The target is an HTH merR-type domain-containing protein from Brevundimonas.

Target sequence: MSNPVIRRSEMLRLVGIGARQFDAMLHRDQLPWPKREASRGWAEFSTDDAFRLAITWALVGMGQGYDDATNLVRVNYELVSKRRGKVGEDLFFGVFLTRLKSEDEAVRTHLAVAAPWSELPCEMARLRDLVSSGEPIIAHTFVNATETMRDLLANADREGLVDRSLKTLARKVGAL

Starting minibinder: KLLDEKNFISIFVFYDVGDPADPNFTEESKERYEKAIRVLEEMGAQFYVQRGKIYINFPNFEEVEEFLERV

Predicted starting complex, target first:
């Protein structure tokens, strides 16, 4: 099944990022997907691309640095896109920060998770137990991926851009 | 196991010994950075490098511990 194609300007309107901001992110390699050839005619994006970018933008909006937000989504998007939502529960995406039993200050360990809100306390307990060194969870950052998709849907509806691919992804993450 | 329905976690490790473009970047930091990349390649790890930081996806803590012992 091929991904649908949306134009750059359409993707930016769905996400709510200005063209100049997006160009700065593109120039600095701060986009949440693998590098792409710059030589394509019209820049073509998928519904997944729009969602990756929307999640990234929400993380940046909470104060996370662009590089870290970008790479968090780049590496971990499938936790969101492949996880089925539960009826009546929003899917949250983000990280628990833990300190591994290591004296090396160069290392920071995050446990990335995508889970319904009702499951996050259980996930925290499970992850604490999995950190065999006994290191605590010392912080966390989460965004509501389902609400992020609801915002995309609202913008797409306003712009006349709702299609089957967007609806399919929205249903998968509990936004429809 | 990132795609496994039971995989609720990804172990996402930042390894940052400093920015190679920073005038304070030492020869020790350079050696640590290059060693880390070599170890990750030898382990077959999935990682990205951006502005001196290494962003690593490990499937389990055993591989995290192996990495930390080898760097």
């Amino acid at each position: 099944m091929s991904n649908p194609v949306i134009r750059r300007s359409e993707m930016l309107r769905l996400v709510g990022i200005g063209a100049r901001q997006f160009d700065a992110m593109l120039h600095r390699d701060q986009l949440p997907w693998p590098k792409r050839e710059a030589s394509r005619g019209w820049a073509e994006f998928s519904t997944d691309d729009a969602f990756r970018l929307a999640i990234t933008w929400a993380l940046v909006g909470m104060g996370q640095g662009y590089d870290d937000a970008t790479n968090l989504v780049r590496v971990n998007y499938e936790l969101v896109s492949k996880r089925r939502g539960k009826v009546g529960e929003d899917l949250f995406f983000g990280v628990f920060l833990t300190r591994l039993k290591s004296e090396d200050e160069a290392v920071r360990t995050h446990l990335a998770v995508a889970a319904p809100w009702s499951e996050l306390p259980c996930e925290m307990a499970r992850l604490r137990d999995l950190v065999s060194s006994g290191e605590p969870i010392i912080a966390h950052t989460f965004v509501n991926a389902t609400e992020t998709m609801r915002d995309l849907l609202a913008n797409a509806d306003r712009e006349g851009l709702v299609d089957r691919s967007l609806k399919t992804l929205a249903r998968k993450v509990g936004a429809l | 196991k990132l795609l496994d329905e039971k995989n609720f976690i990804s172990i996402f490790v930042f390894y940052d010994v400093g920015d190679p473009a920073d005038p304070n970047f030492t020869e020790e930091s350079k050696e640590r950075y290059e060693k880390a990349i070599r170890v990750l390649e030898e382990m077959g790890a999935q990682f990205y490098v951006q502005r001196g930081k290494i962003y690593i996806n490990f499937p389990n803590f055993e591989e995290v511990e192996e990495f930390l012992e080898r760097v």

All structures here are computed, and every verdict on binding comes from a prediction of the interface rather than a measurement.

Round 1 tried S10I+R51N+L68F, and the modelled interface deteriorated. The binder's S10 had hydrogen-bonded to target N76, and its R51 had formed a salt bridge with target D67. Isoleucine cannot make that hydrogen bond and asparagine has no charge, while L68F added bulk beside target L100 and V107. The variant could not be placed reliably, so these remain possible causes.

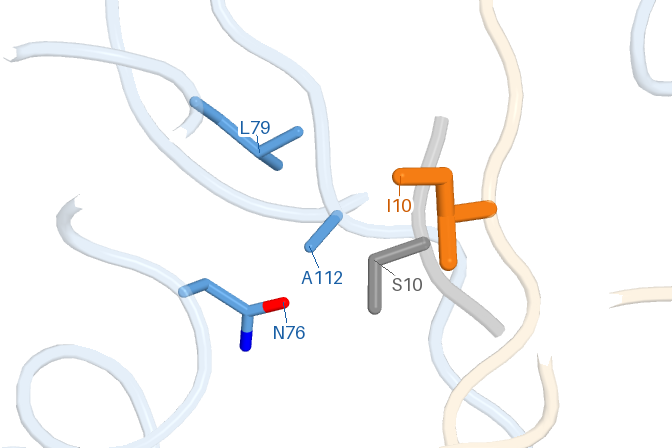
S10I laid onto the earlier design's pose, with the old side chain in gray, the new one in orange and target N76, L79 and A112 in blue. Only one of the repeated predictions is pictured each time, with dashes for its possible hydrogen bonds; some don't hold up in repeat predictions, and the text doesn't count them.

In round 2, F12Y left computed binding about the same. The binder's F12, on its first strand, had rested against target N71, L72, V75 and H110. Tyrosine kept most of that packing, reached V95 and hydrogen-bonded to the backbone of N71 and L72. The site apparently had room for a hydroxyl without rewarding it, and the starting design remained the current lead.

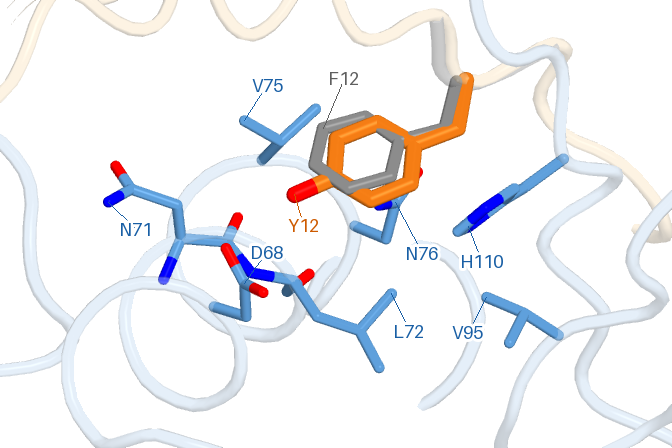
F12Y among target N71, L72, V75, V95 and H110.

Round 3, Y15P+R32Y+F61Y+V64E, was strongly disfavored by the calculation and gave no trustworthy pose. Proline at binder position 15 may have distorted the strand that pairs with the target, and R32Y removed the charge that had met target D104. The other replacements brought polar groups to a helix face that had lain against greasy target residues, including L100 and L111.

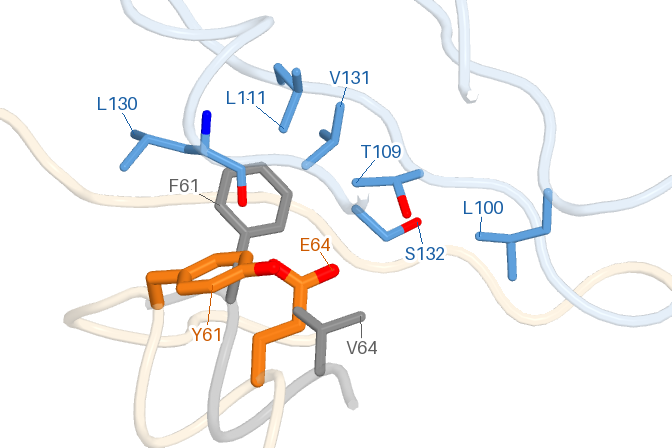
F61Y and V64E near target L100, L111, L130 and V131.

With S10Y+Y15I+Q50N in round 4, computed binding fell sharply, and the binder's placement became uncertain. Tyrosine was far bulkier than the serine beside target N76, and isoleucine removed the ring that had touched target A106 and V107. Asparagine may have been too short for the hydrogen bonds from binder Q50 to target N71 and the D29 backbone.

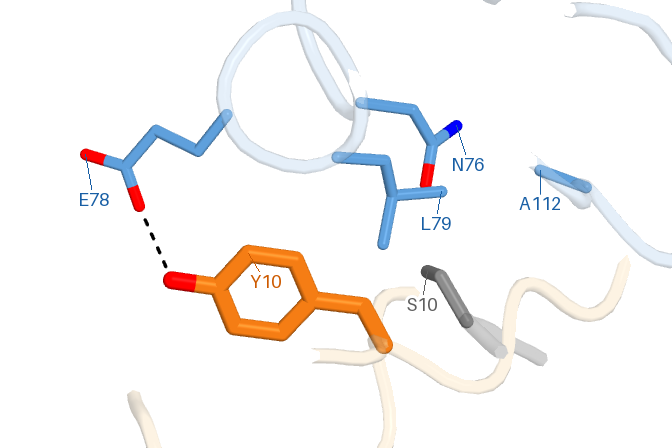
S10Y beside target N76, E78 and L79.

Round 5 brought L2V+E5M+F12R, and computed binding went down. Binder positions 2 and 5 had no lasting contact with the target before or after. R12 hydrogen-bonded to target N71 and still touched L72 and H110, but lost V75, while the binder's Q50 lost its bond to N71. A charge in this partly hydrophobic site was the likeliest cost, though it was not tested alone.

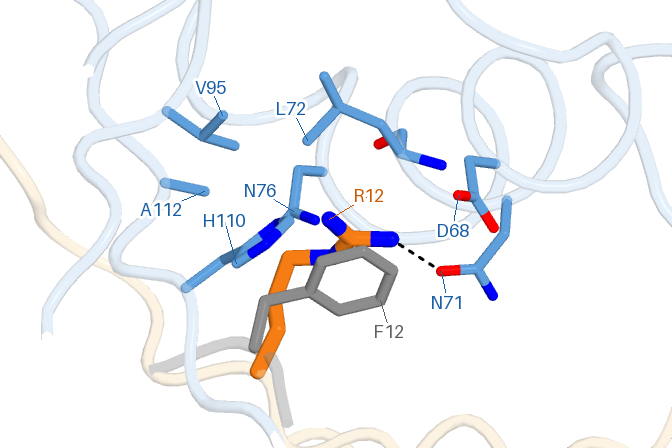
F12R with target N71, L72 and H110.

The modelled interface deteriorated in round 6 with Y55H alone. On the binder's third strand, Y55 had hydrogen-bonded to target D68 and leaned on both D68 and N71. No dependable pose emerged with histidine, whose smaller ring perhaps could not cover that stretch of target helix as well.

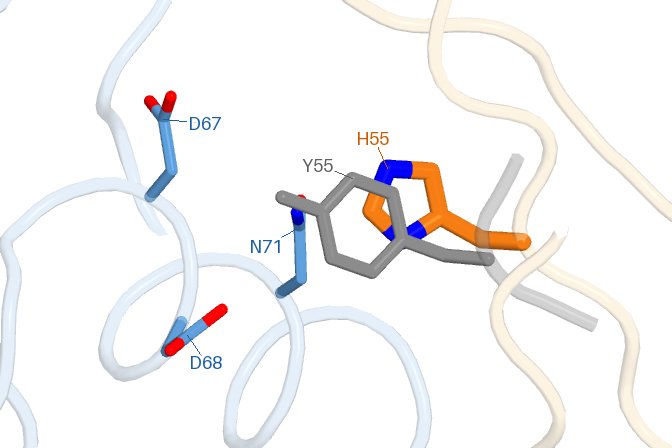
Y55H facing target D67, D68 and N71.

F8I+R32Q+Y55E+E65R, in round 7, was heavily disfavored, leaving the binding mode unresolved. Y55E put a negative charge near target D67 and D68, a plausible source of repulsion. The other replacements altered binder side chains that had touched target R83, paired with D104 and hydrogen-bonded to S132, so the blame could not be divided.

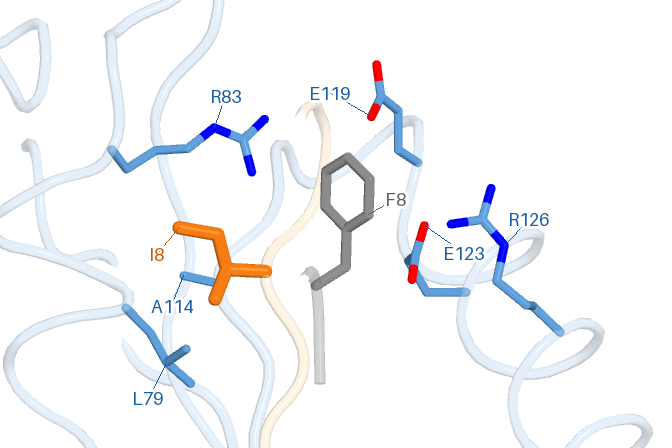
F8I near target L79, R83 and A114.

Round 8 combined F12R+D16M+Q50S+R51K, and computed binding dropped steeply, with no reliable pose. The binder again lost its ring at position 12, and serine probably fell short of the target residues Q50 had reached. Lysine kept the charge facing target D67 but lacked arginine's broad hydrogen-bonding head. D16 had bonded to target A106 through its backbone, which methionine could in principle also do.

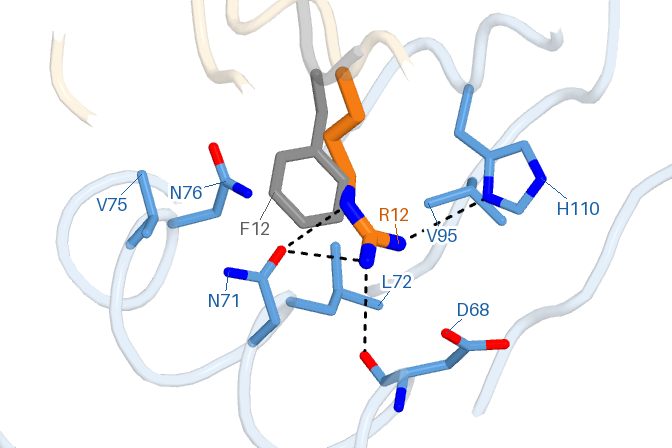
F12R among target N71, L72, V75 and H110.

In round 9, K6N improved the modelled interface and became the current lead. Neither side chain at this binder loop position held a steady target contact. Elsewhere, the binder's F12 gained a backbone hydrogen bond to target H110, and its V64 lost touch with target L100. These small shifts did not clearly explain the gain.

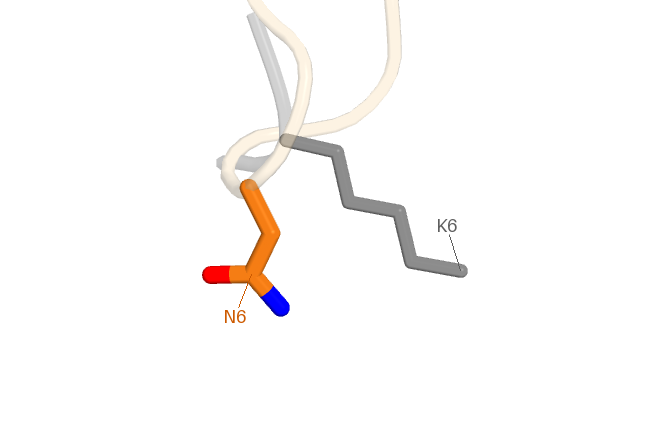
K6N, with no target residue close enough to be drawn.

Round 10 tested Y55I, and computed binding went down. Isoleucine still touched target N71 but gave up both the hydrogen bond and the packing with D68. The binder's F14 also lost D68 as nearby contacts rearranged. Hydrophobic bulk alone seemed an incomplete substitute for tyrosine's long ring and polar tip.

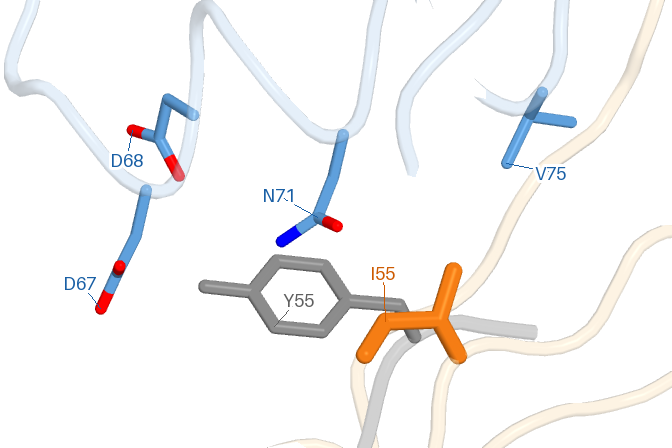
Y55I beside target D68, N71 and V75.

Y55K followed in round 11, and the modelled interface deteriorated badly. A positive charge might seem a good match for target D67 and D68, yet the variant found no convincing pose. A flexible lysine presumably could not replace the flat surface that the binder's tyrosine had laid against the helix.

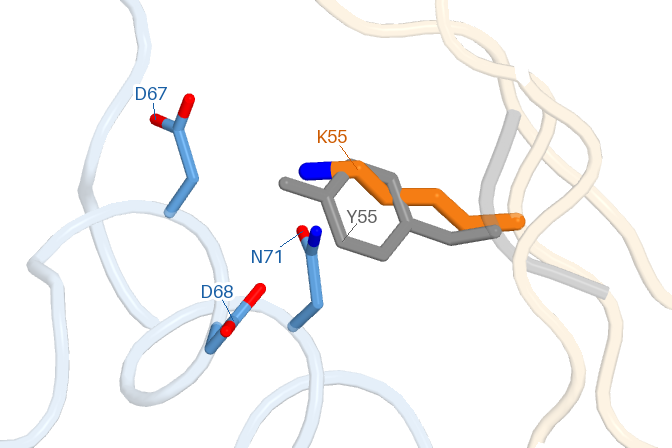
Y55K near target D67, D68 and N71.

Round 12, L2S+F12Y+F14I, was favored by the calculation and became the current lead. The binder's Y12 hydrogen-bonded to the backbone of target L72 while nestling against L72, V75 and H110. I14, whose branched side chain suits a strand, kept the backbone pairing with target R108 and the packing with R108 and H110, but lost D68. S2 made no steady contact. F12Y alone had been neutral earlier, so the gain may have needed the other replacements or the combination.

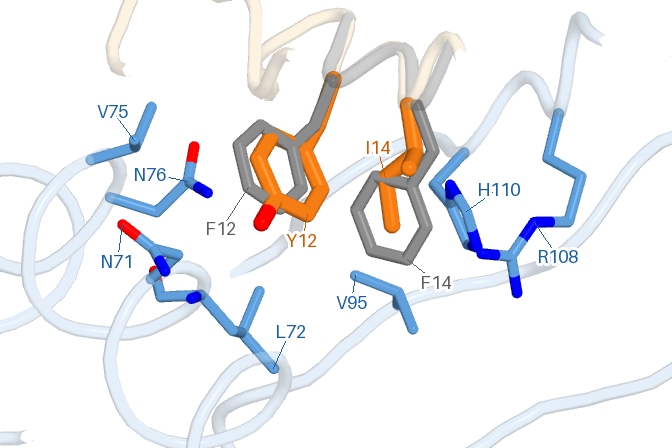
F12Y and F14I with target L72, V75, R108 and H110.

S10K made no appreciable difference to computed binding in round 13, and was not kept. The binder's lysine traded serine's hydrogen bond to target N76 for one to the V75 backbone and lay along N76 and L79. Its backbone still paired with target A112. This position evidently could hold a long, flexible polar side chain.

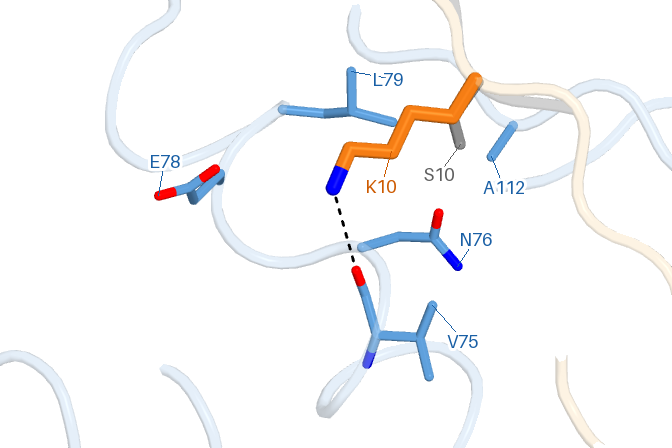
S10K alongside target V75, N76 and L79.

In round 14, L3Y+Y12Q+K53L+Y55F sent computed binding sharply down. The binder's Q12 hydrogen-bonded to target N71 but no longer touched L72 or V75. L53 lost the salt bridge to target D68, and F55 kept ring contact with N71 without a hydroxyl for D68. Position 3 only grazed target L130 either way. Losing hydrophobic packing and polar anchors together probably accounted for the drop.

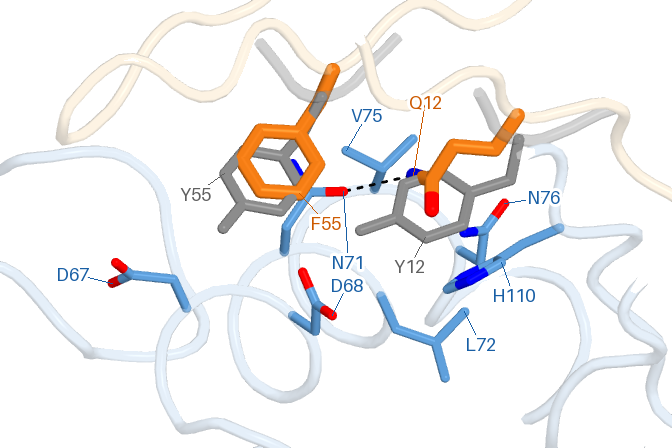
Y12Q and Y55F with target D68, N71, L72 and V75.

The modelled interface improved with F8T+F25Y+Q46L+F47Y in round 15, making this the current lead. The binder's F8 had lain against target L79, K82 and R83, whereas threonine hydrogen-bonded to R83 and kept the backbone pairing with A114. L46 added a hydrophobic contact with target V75, which Y47 just brushed, and Y25 had no steady contact. Binder Y48 and Q50 also gained hydrogen bonds to target D29. Any of these could have helped, as no replacement was isolated.

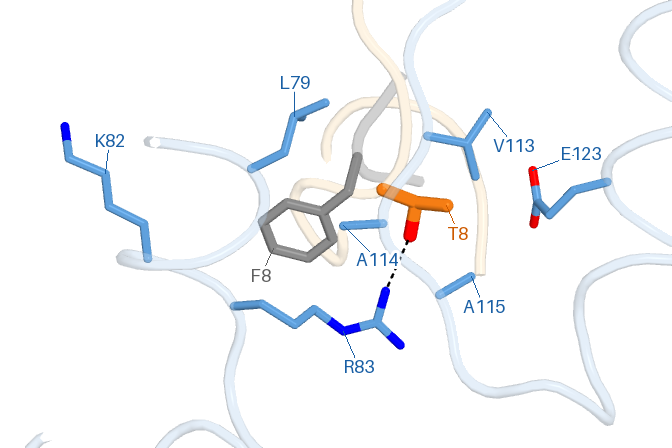
F8T near target L79, K82, R83 and A114.

Round 16 tried S10W+I14Y+Y55F+I56D, which the calculation strongly disfavored and could not place with confidence. Tryptophan may have crowded target N76 and L79, and I14Y returned a large ring to the binder's pairing strand. Y55F removed a hydroxyl, although in the current lead that tyrosine only rested on target N71. I56 had scarcely reached target V75, so aspartate there may instead have unsettled the binder's own fold.

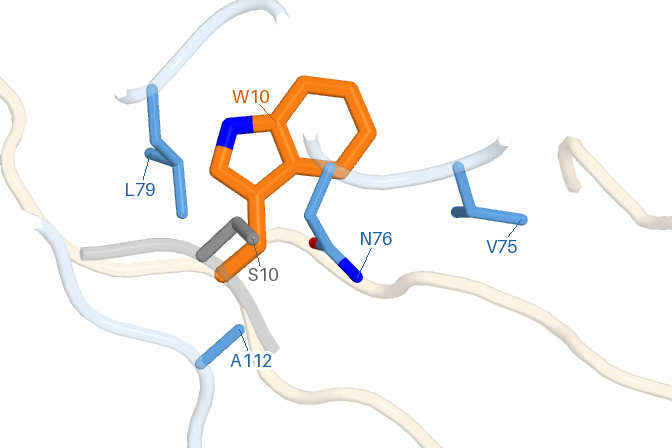
S10W beside target V75, N76 and L79.

With Y15I+Y48W+R51H+F61V in round 17, the modelled interface deteriorated greatly. The binder's I15 lost target A106, and V61 lost target L111, as one might expect of smaller side chains. W48 reached target P34 and K35 but gave up the hydrogen bond to D29. H51 made a hydrogen bond to target D67 where arginine had made a salt bridge. The new contacts apparently did not offset the losses.

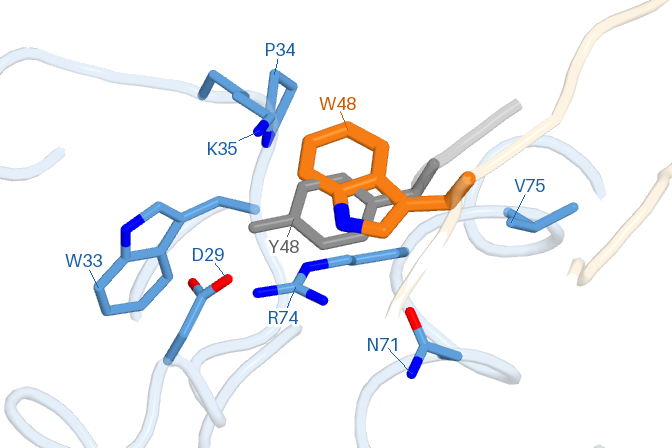
Y48W among target D29, P34, K35 and R74.

Round 18 tested Q50Y, and computed binding held roughly level, so the current lead stayed. The binder's Q50 had hydrogen-bonded to target D29, N71 and R74. Tyrosine instead lay against D29, D67 and N71 and bonded to D67 and the R28 backbone, while binder R51 lost its salt bridge to D67. The exchange seemed to be an even one.

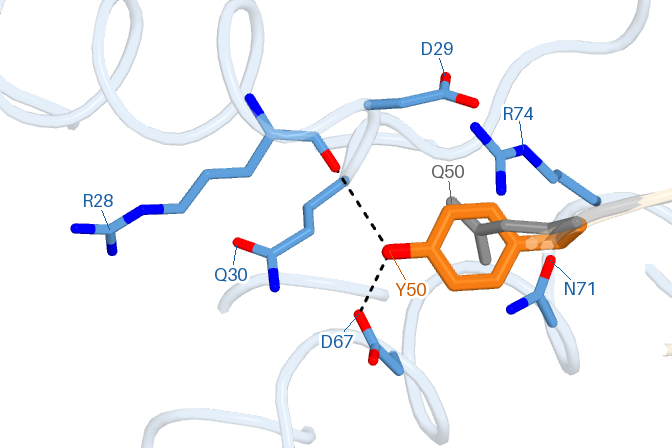
Q50Y with target R28, D29, D67, N71 and R74.

The best design overall came from round 15 and carried L2S+K6N+F8T+F12Y+F14I+F25Y+Q46L+F47Y. Its predicted binding was far better than that of the start, and its interface was modelled with confidence.

Final sequence: KSLDENNTISIYVIYDVGDPADPNYTEESKERYEKAIRVLEEMGALYYVQRGKIYINFPNFEEVEEFLERV

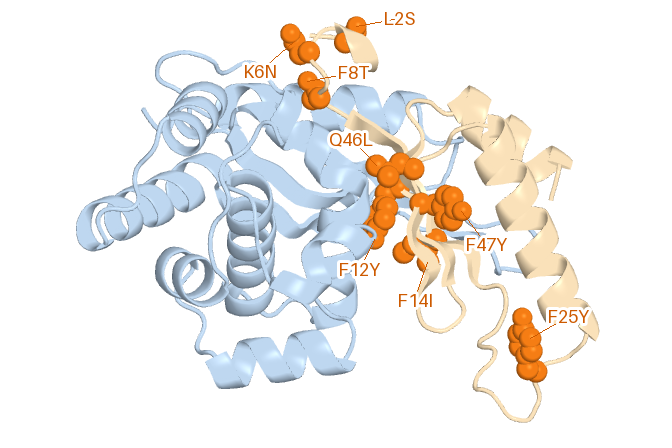
The whole final complex, with the target in pale blue, the binder in pale orange and the side chains that differ from the start as orange spheres.

For this target, the predictions favored a binder whose residues 8 to 16 paired backbone to backbone with the target from A114 to A106. Along that stretch, they favored phenylalanine or tyrosine at 12, against target L72, V75 and H110, and a polar residue at 10, where serine and lysine did about equally well. Threonine at 8, isoleucine at 14 and leucine at 46 belonged to improved designs, though only in combination.

On the binder's other strands, the clearest predicted preference was tyrosine at 55, over target N71, where histidine, isoleucine and lysine each did worse. The best design also kept Y48 and Q50 as hydrogen-bond partners for target D29, with tyrosine tolerated at 50, and R51 as the positive charge for target D67. Binder I9, Y15, F61 and L68 covered the hydrophobic surface around target V107, L111, L127 and L130.

The calculation disfavored variants with large rings at binder position 10, arginine or glutamine at 12, proline or isoleucine at 15, or replacements at 51 or 61. All of those came with other changes, so they are weaker warnings than the one against replacing Y55.